The target is a response regulatory domain-containing protein from an unclassified Phenylobacterium.

Target sequence: MVSSRRLEGKRILIVEDRYLLACDIAREVEALGGEVVGPFRSASQVLEKDNAFDVDLALLDIHLEGEFVYPIAEKLMQIGAPFIFLSGYELEELPEVWRDRMILAKPLTNRALTEALDRLDI

Starting minibinder sequence: MSPRERRERRRRLRYYRRLFEEGREILAAAEGGSLEPDPVWSAGQPFDANEISDEVRAIAEELE

Structure prediction before any mutation:
Amino acid sequence: MVSSRRLEGKRILIVEDRYLLACDIAREVEALGGEVVGPFRSASQVLEKDNAFDVDLALLDIHLEGEFVYPIAEKLMQIGAPFIFLSGYELEELPEVWRDRMILAKPLTNRALTEALDRLDI
Amino acid sequence: MSPRERRERRRRLRYYRRLFEEGREILAAAEGGSLEPDPVWSAGQPFDANEISDEVRAIAEELE
């Protein structure tokens, strides 16, 4: 069912290091009408591209192999761009500085993403 | 394990099984020379069939 195009006209950064998961997340964003920026598989790839932060929302996988996603989150905080952490099937503990941030479990569903957007006023 | 936890586990297993099947199809297409990379991934990353194979193997271990 085509739900709302809640992300129409929005640019959505995706950071996820596994191909199948990244494609799945991108399909959910596109189903809501969003434009995908990336997906990028590492924090260093994103940080090397200044225009990667010209986005309306970022979806950041907590579990990047070999790197922490938190430098990206720090940059987004500095520029005032909203973001959501993505986790596996279990709720993962975030460092205290990030514990008040929104986390969504994978699989990322249209309903869960839409509810998160409502809570973020996006 | 509660009934809610059992339902959540089943939902997660169905999700990973779907991803496993998609990965196997991608690897088969790559071997046959007919693979068109997902445009979203190609824009951000070089395609690497070995990384897909590793991801499929990891998913299979989760399903065991």

All structures and effects on binding described here are computed predictions, not measurements.

## Mutant 1

The binder substitutions L19F, D38L and I52V are predicted to destabilize the complex. In the starting design, binder Leu19 lies against target Leu20 and Leu21, while binder Asp38 and Ile52 both meet target Tyr19. The mutant has no reliable placement, so its contacts are unknown, but resizing these side chains may spoil a hydrophobic fit. The starting design remains the parent sequence, on which new mutants are built.

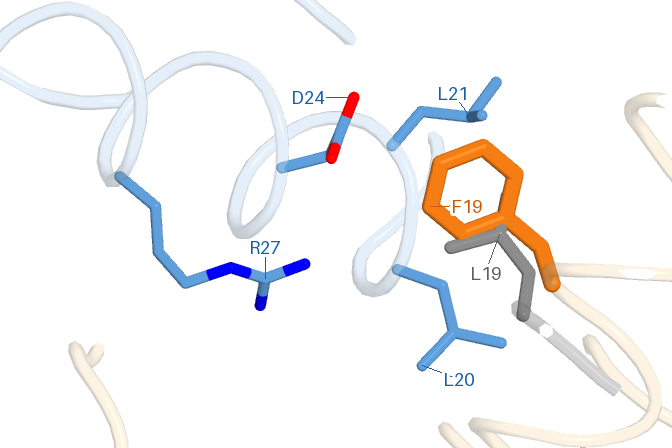
L19F beside target Leu20, Leu21, Asp24 and Arg27, with the old side chain gray, the new one orange and target residues blue. These views use one predicted model apiece and draw its polar contacts as dashes; the discussion ignores those that don't recur across predictions.

## Mutant 2

With L19Y, G23A, I26F and P37V, computed binding goes down. Along the binder's first helix, Leu19 and Ile26 cover target Tyr19, Leu20 and Leu21, with binder Gly23 between them. Enlarging all three could crowd this patch, although the modelled complex is too uncertain to show it.

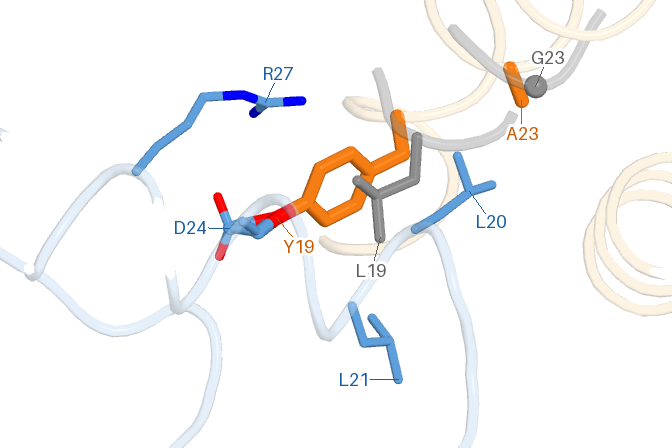
L19Y and G23A near target Leu20, Leu21, Asp24 and Arg27.

## Mutant 3

The combination R18N, G23W and P46E is predicted to be harmful. Neutral asparagine cannot keep binder Arg18's salt bridge to target Asp24, and tryptophan adds bulk where glycine only grazes target Leu20. Either could explain why no dependable binding arrangement emerges.

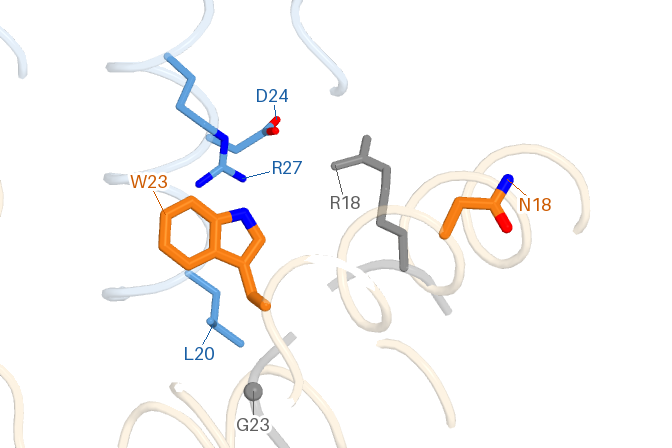
G23W and R18N, overlaid on the parent's pose, with target Leu20, Asp24 and Arg27.

## Mutant 4

Pairing Y15F with V56A makes the modelled interaction weaker. Binder Tyr15 touches target Leu21 and Pro107 and hydrogen-bonds to target Asp24, whereas binder Val56 hardly reaches the target. Phenylalanine keeps the ring without the hydroxyl, so a lost hydrogen bond is a plausible cause, though the new contacts are unresolved.

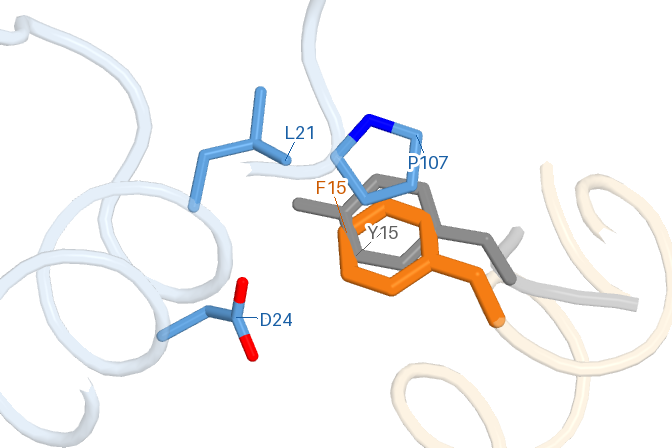
Y15F among target Leu21, Asp24 and Pro107.

## Mutant 5

Together, L19M and I52L are predicted to be harmless, leaving computed binding about level. Binder Met19 keeps target Leu20 and exchanges target Leu21 for Asp24, while binder Leu52 keeps target Tyr19 and adds Leu20. The patch seems to tolerate nonaromatic hydrophobic side chains of similar size. Neither substitution is carried forward.

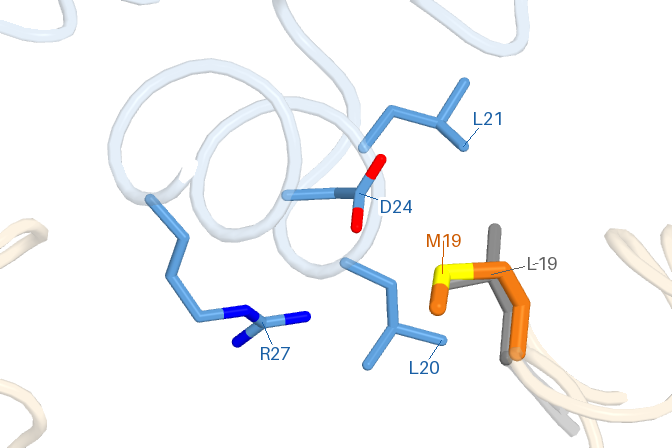
L19M facing target Leu20, Leu21, Asp24 and Arg27.

## Mutant 6

A mutant carrying Y15N, L19P, Q45M and I52R is predicted to bind worse. It cannot be placed with confidence, and several causes are possible. Asparagine removes a contacting ring, proline tends to break helices, and arginine brings charge to the hydrophobic contact with target Tyr19. Methionine also lacks the amide of binder Gln45, which hydrogen-bonds to target Arg41 and Gln45.

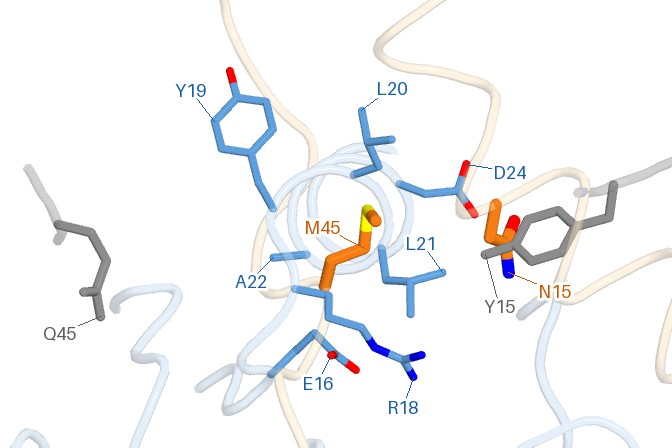
Y15N and Q45M, overlaid on the parent's pose, with target residues including Tyr19, Leu20, Leu21 and Asp24.

## Mutant 7

Y15W and E22N are predicted to stabilize the complex. Binder Trp15 keeps the contacts with target Leu21 and Pro107 and the hydrogen bond to Asp24, and also reaches target Tyr89 and Lys106. An indole may suit this site because it offers a broader surface while still donating a hydrogen bond.

Binder Asn22 replaces a salt bridge to target Arg27 with a hydrogen bond, and binder Arg18 no longer sits near that same positive residue. The substitutions share the credit, and both enter the parent sequence.

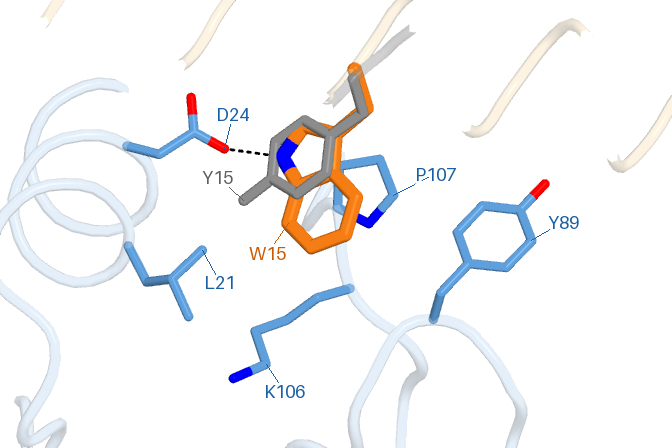
Y15W with target Leu21, Asp24, Tyr89, Lys106 and Pro107.

## Mutant 8

With E51K and E55L, computed binding goes down sharply. Binder Glu51 forms a salt bridge with target Arg41, which lysine would be expected to repel. Binder Glu55 hydrogen-bonds to the backbone of target Tyr19 and Leu20 at the start of a helix, something a leucine side chain cannot do. No trustworthy structure results, and either loss could be responsible.

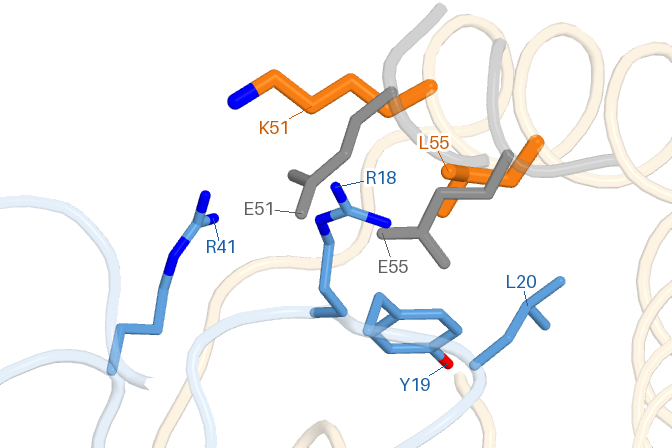
E55L and E51K near target Arg18, Tyr19, Leu20 and Arg41.

## Mutant 9

The set E8H, I26A and E51Q is predicted to be very harmful. In the parent, binder Glu8 hydrogen-bonds to target Tyr89, binder Ile26 rests on target Tyr19, and binder Glu51 pairs with target Arg41. The mutant's position is uncertain, but it may weaken all three anchors at once. Glutamine preserves glutamate's shape without the charge needed for a salt bridge.

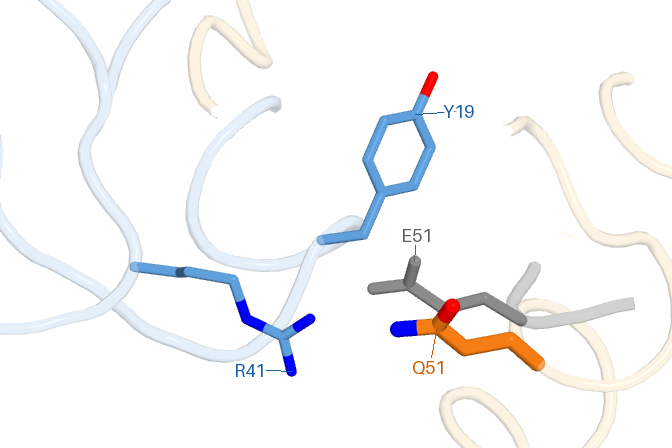
E51Q beside target Tyr19 and Arg41.

## Mutant 10

After R11L, W15L and I26D, the modelled interaction gets much weaker, with no clear binding mode. Leucine has neither the broad ring nor the hydrogen-bond donor of binder Trp15, and aspartate puts a charge where isoleucine meets target Tyr19. These seem likelier causes than the loss of binder Arg11, which only brushes target Tyr89.

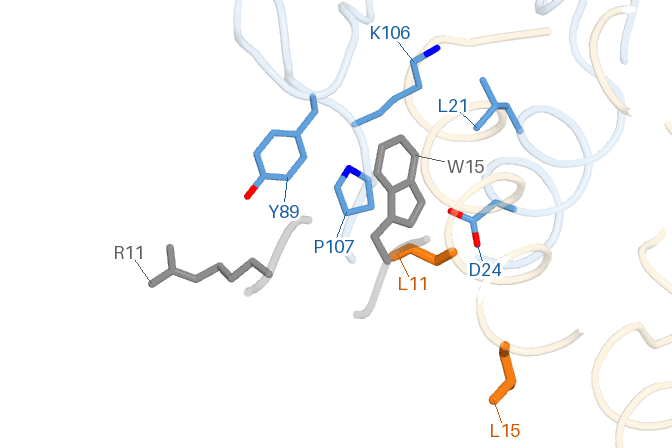
W15L and R11L, overlaid on the parent's pose, with target Leu21, Asp24, Tyr89, Lys106 and Pro107.

## Mutant 11

W15Y with S53A is predicted to bind worse. Binder Tyr15 still touches target Asp24, Lys106 and Pro107, but loses target Leu21, Tyr89 and the hydrogen bond to Asp24. Binder position 53 has no lasting target contact before or after, which points toward the smaller ring as the cause.

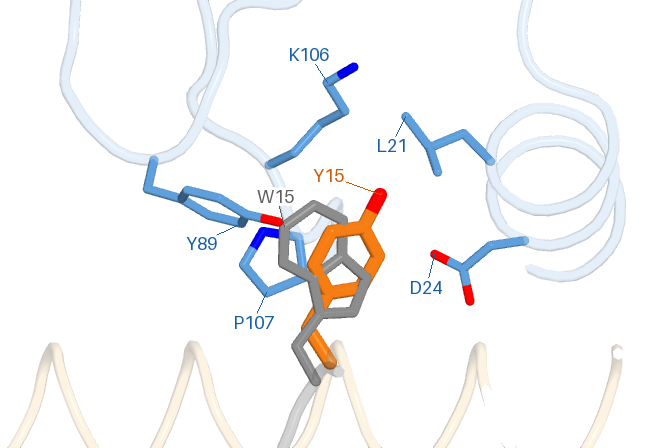
W15Y among target Leu21, Asp24, Tyr89, Lys106 and Pro107.

## Mutant 12

Combining W15R, E51Y and E55D is predicted to destabilize the complex severely. With no credible placement, the explanation rests on the old contacts. Arginine would put a positive charge near target Lys106, and tyrosine cannot form a salt bridge with target Arg41. Aspartate keeps the charge of binder Glu55 but may be too short to reach the target backbone.

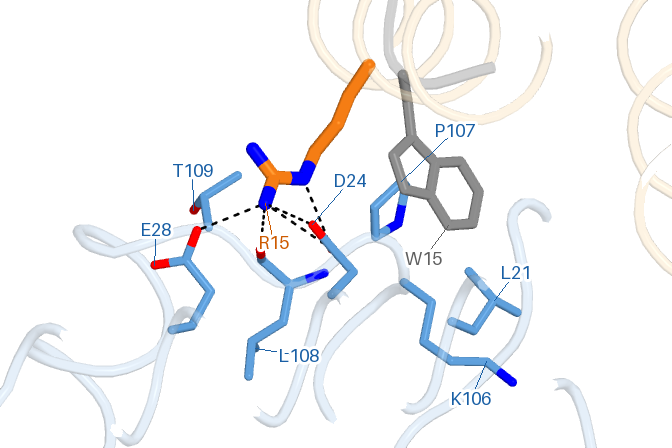
W15R near target residues including Leu21, Asp24, Glu28, Lys106 and Pro107.

## Mutant 13

With E8V, W15Y and I59L, computed binding goes down. Binder Val8 touches target Tyr89 and Glu90 but loses the hydrogen bonds to Tyr89, while binder Tyr15 gives up target Tyr89 and Asp24. Binder position 59 stays peripheral. A new salt bridge from binder Arg18 to target Glu28 apparently does not compensate, and the parent sequence keeps Trp15.

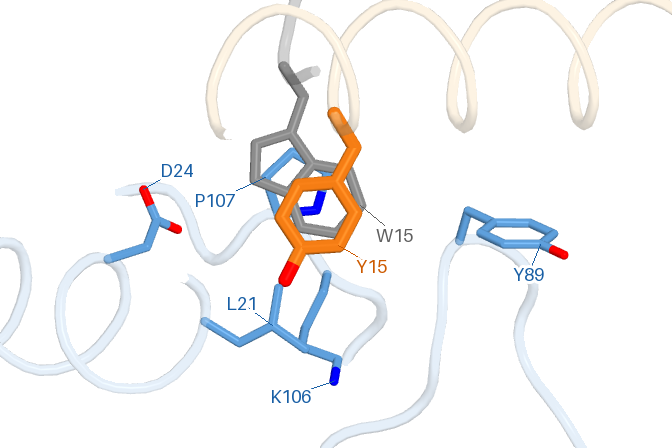
W15Y shown against target Leu21, Asp24, Tyr89, Lys106 and Pro107.

## Mutant 14

The loop substitutions V40Y, S42T, Q45E and F47L make the modelled interaction stronger. Binder residue 40 shifts from target Tyr19, Cys23 and Pro39 to target Gly38 and Phe40, and its backbone hydrogen-bonds to target Gln45. Binder Leu47 settles against target Tyr19, which phenylalanine only skimmed, and binder Trp41 gains target Phe40.

Binder Thr42 and Glu45 make no consistent contact, so the gain may reflect a better seating of the loop as a whole. All four substitutions join the parent sequence.

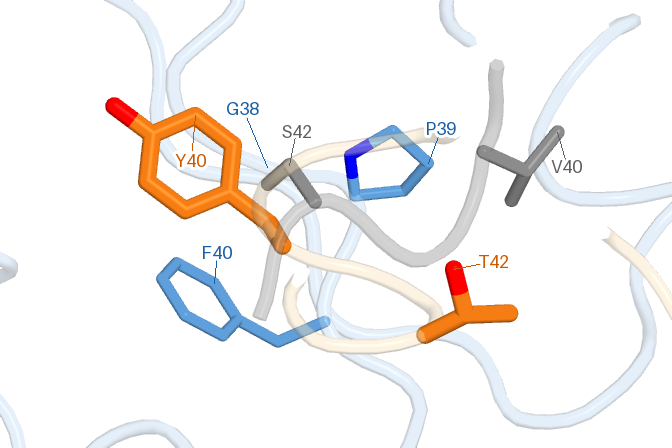
V40Y and S42T near target Gly38, Pro39 and Phe40, with the old binder overlaid on the new pose.

## Mutant 15

L19F plus E51Q is predicted to bind far worse, and its geometry is unreliable. Phenylalanine may crowd the place where binder Leu19 meets target Leu21 and Asp24, while glutamine removes the charge that pairs with target Arg41. Each has appeared in an earlier unfavorable mutant, but neither has been tested alone.

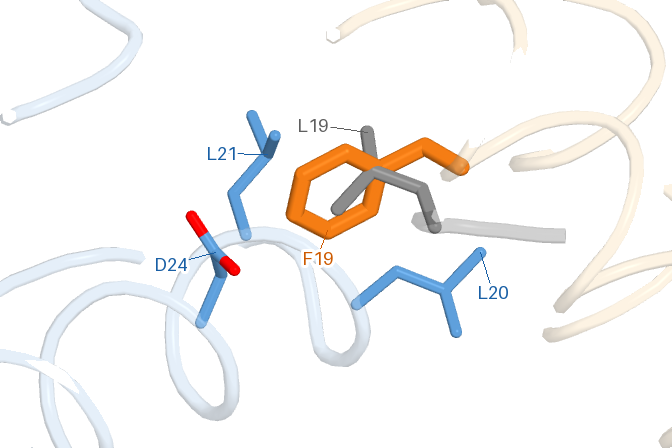
L19F next to target Leu20, Leu21 and Asp24.

## Mutant 16

N22H, P39Y and S53A are together predicted to be helpful. Binder His22 keeps the hydrogen bond to target Arg27 and adds contact with target Leu20 and Cys23. Where proline had no stable contact, binder Tyr39 lies along target Cys23, Ala26, Arg27 and Glu30. It hydrogen-bonds to target Glu30 and the backbone of Arg27, and its own backbone bonds to target Tyr19. Both rings plausibly suit a helix face that mixes small nonpolar residues with charged ones.

Nearby, binder Tyr40 largely lets go, while binder Thr42 forms hydrogen bonds with the backbone of target Gly38 and Pro39. Binder Ala53 has no regular partner. All three substitutions pass into the parent sequence.

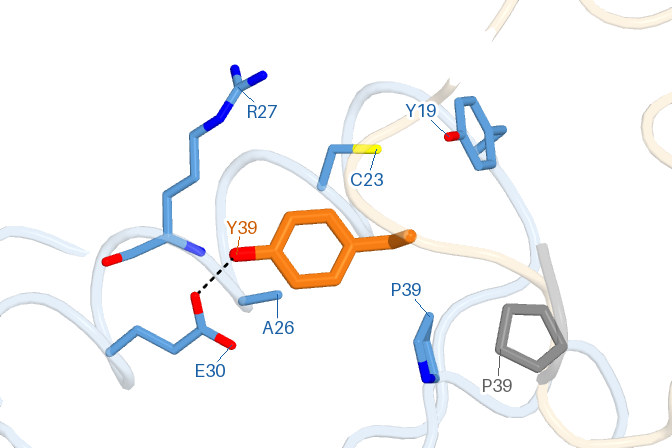
P39Y with target Tyr19, Cys23, Ala26, Arg27 and Glu30, the old binder overlaid on the new pose.

## Mutant 17

With Y40M, T42S, L47F and E55M, computed binding drops steeply. Binder Met55 touches target Leu20 and Leu21 but loses glutamate's hydrogen bonds to the target backbone, and binder Ser42 loses the bond to target Gly38. Binder Met40 remains marginal, and binder Phe47 still meets target Tyr19. The missing hydrogen bonds are the likeliest cause, though their effects cannot be separated.

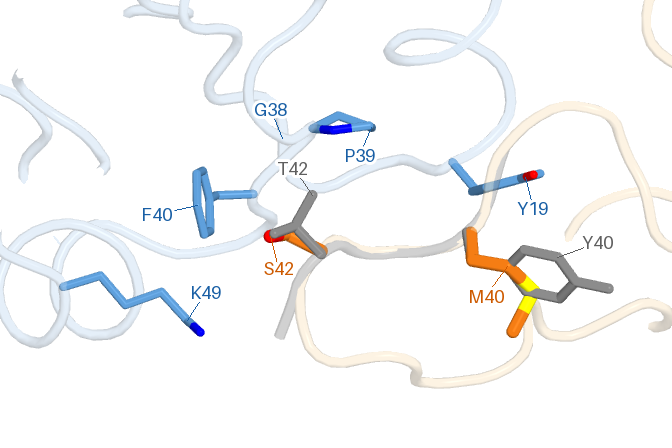
T42S and Y40M near target Tyr19, Gly38, Pro39, Phe40 and Lys49.

## Mutant 18

Y16H and E55F are predicted to be strongly harmful, leaving no well-defined complex. Binder Tyr16 makes only glancing contact with target Tyr89, so suspicion falls on binder position 55. Phenylalanine adds bulk there and cannot accept the backbone hydrogen bonds from target Tyr19 and Leu20. The parent sequence is unchanged.

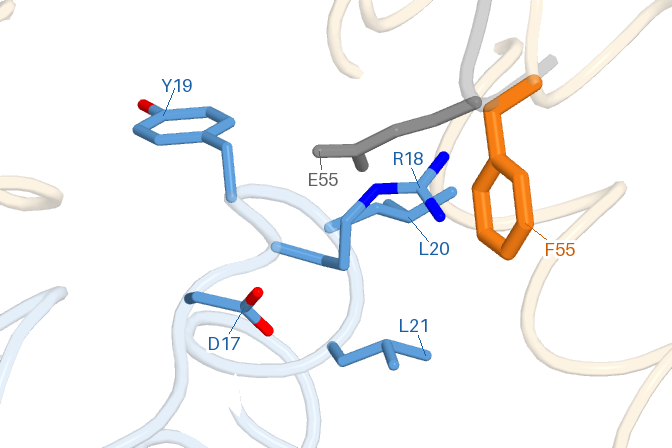
E55F beside target Asp17, Arg18, Tyr19, Leu20 and Leu21.

## What the predictions favor

The best design is mutant 16, which carries Y15W, E22H, P39Y, V40Y, S42T, Q45E, F47L and S53A relative to the start. It is predicted to bind far better than the starting design, with moderate confidence in the modelled interface.

Final sequence: MSPRERRERRRRLRWYRRLFEHGREILAAAEGGSLEPDYYWTAGEPLDANEIADEVRAIAEELE

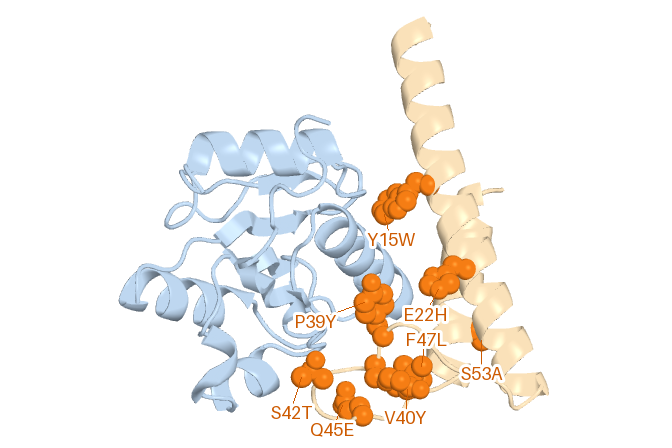
The final complex, with the target pale blue, the binder pale orange and side chains that differ from the start as orange spheres.

Every mutant combines substitutions, so preferences at single positions are inferences. The predictions favor hydrophobic cover for target Tyr19, Leu20 and Leu21, supplied by binder Leu19, Ile26, Leu47 and Ile52. Binder Trp41, never varied, spreads across target residues 16 to 19 and 39 to 41. Rings that also hydrogen-bond appear to suit the surrounding surface: binder Trp15 between target Asp24, Tyr89 and Pro107, and binder His22 and Tyr39 around target Arg27.

Among polar contacts, the predictions favor keeping binder Glu55 against the backbone at the start of the target helix, and binder Glu51 opposite target Arg41. Every mutant that alters either is predicted to bind far worse. In the final model, binder Thr42 also bonds to the target backbone, while binder Arg18, Asp38 and Glu45 form salt bridges with target Asp24, Arg27 and Arg41, respectively.

On the binder, the predictions argue against replacing Glu51 or Glu55, exchanging Trp15 for something smaller, putting an aromatic ring or proline at position 19, and introducing charge at hydrophobic positions 26 and 52.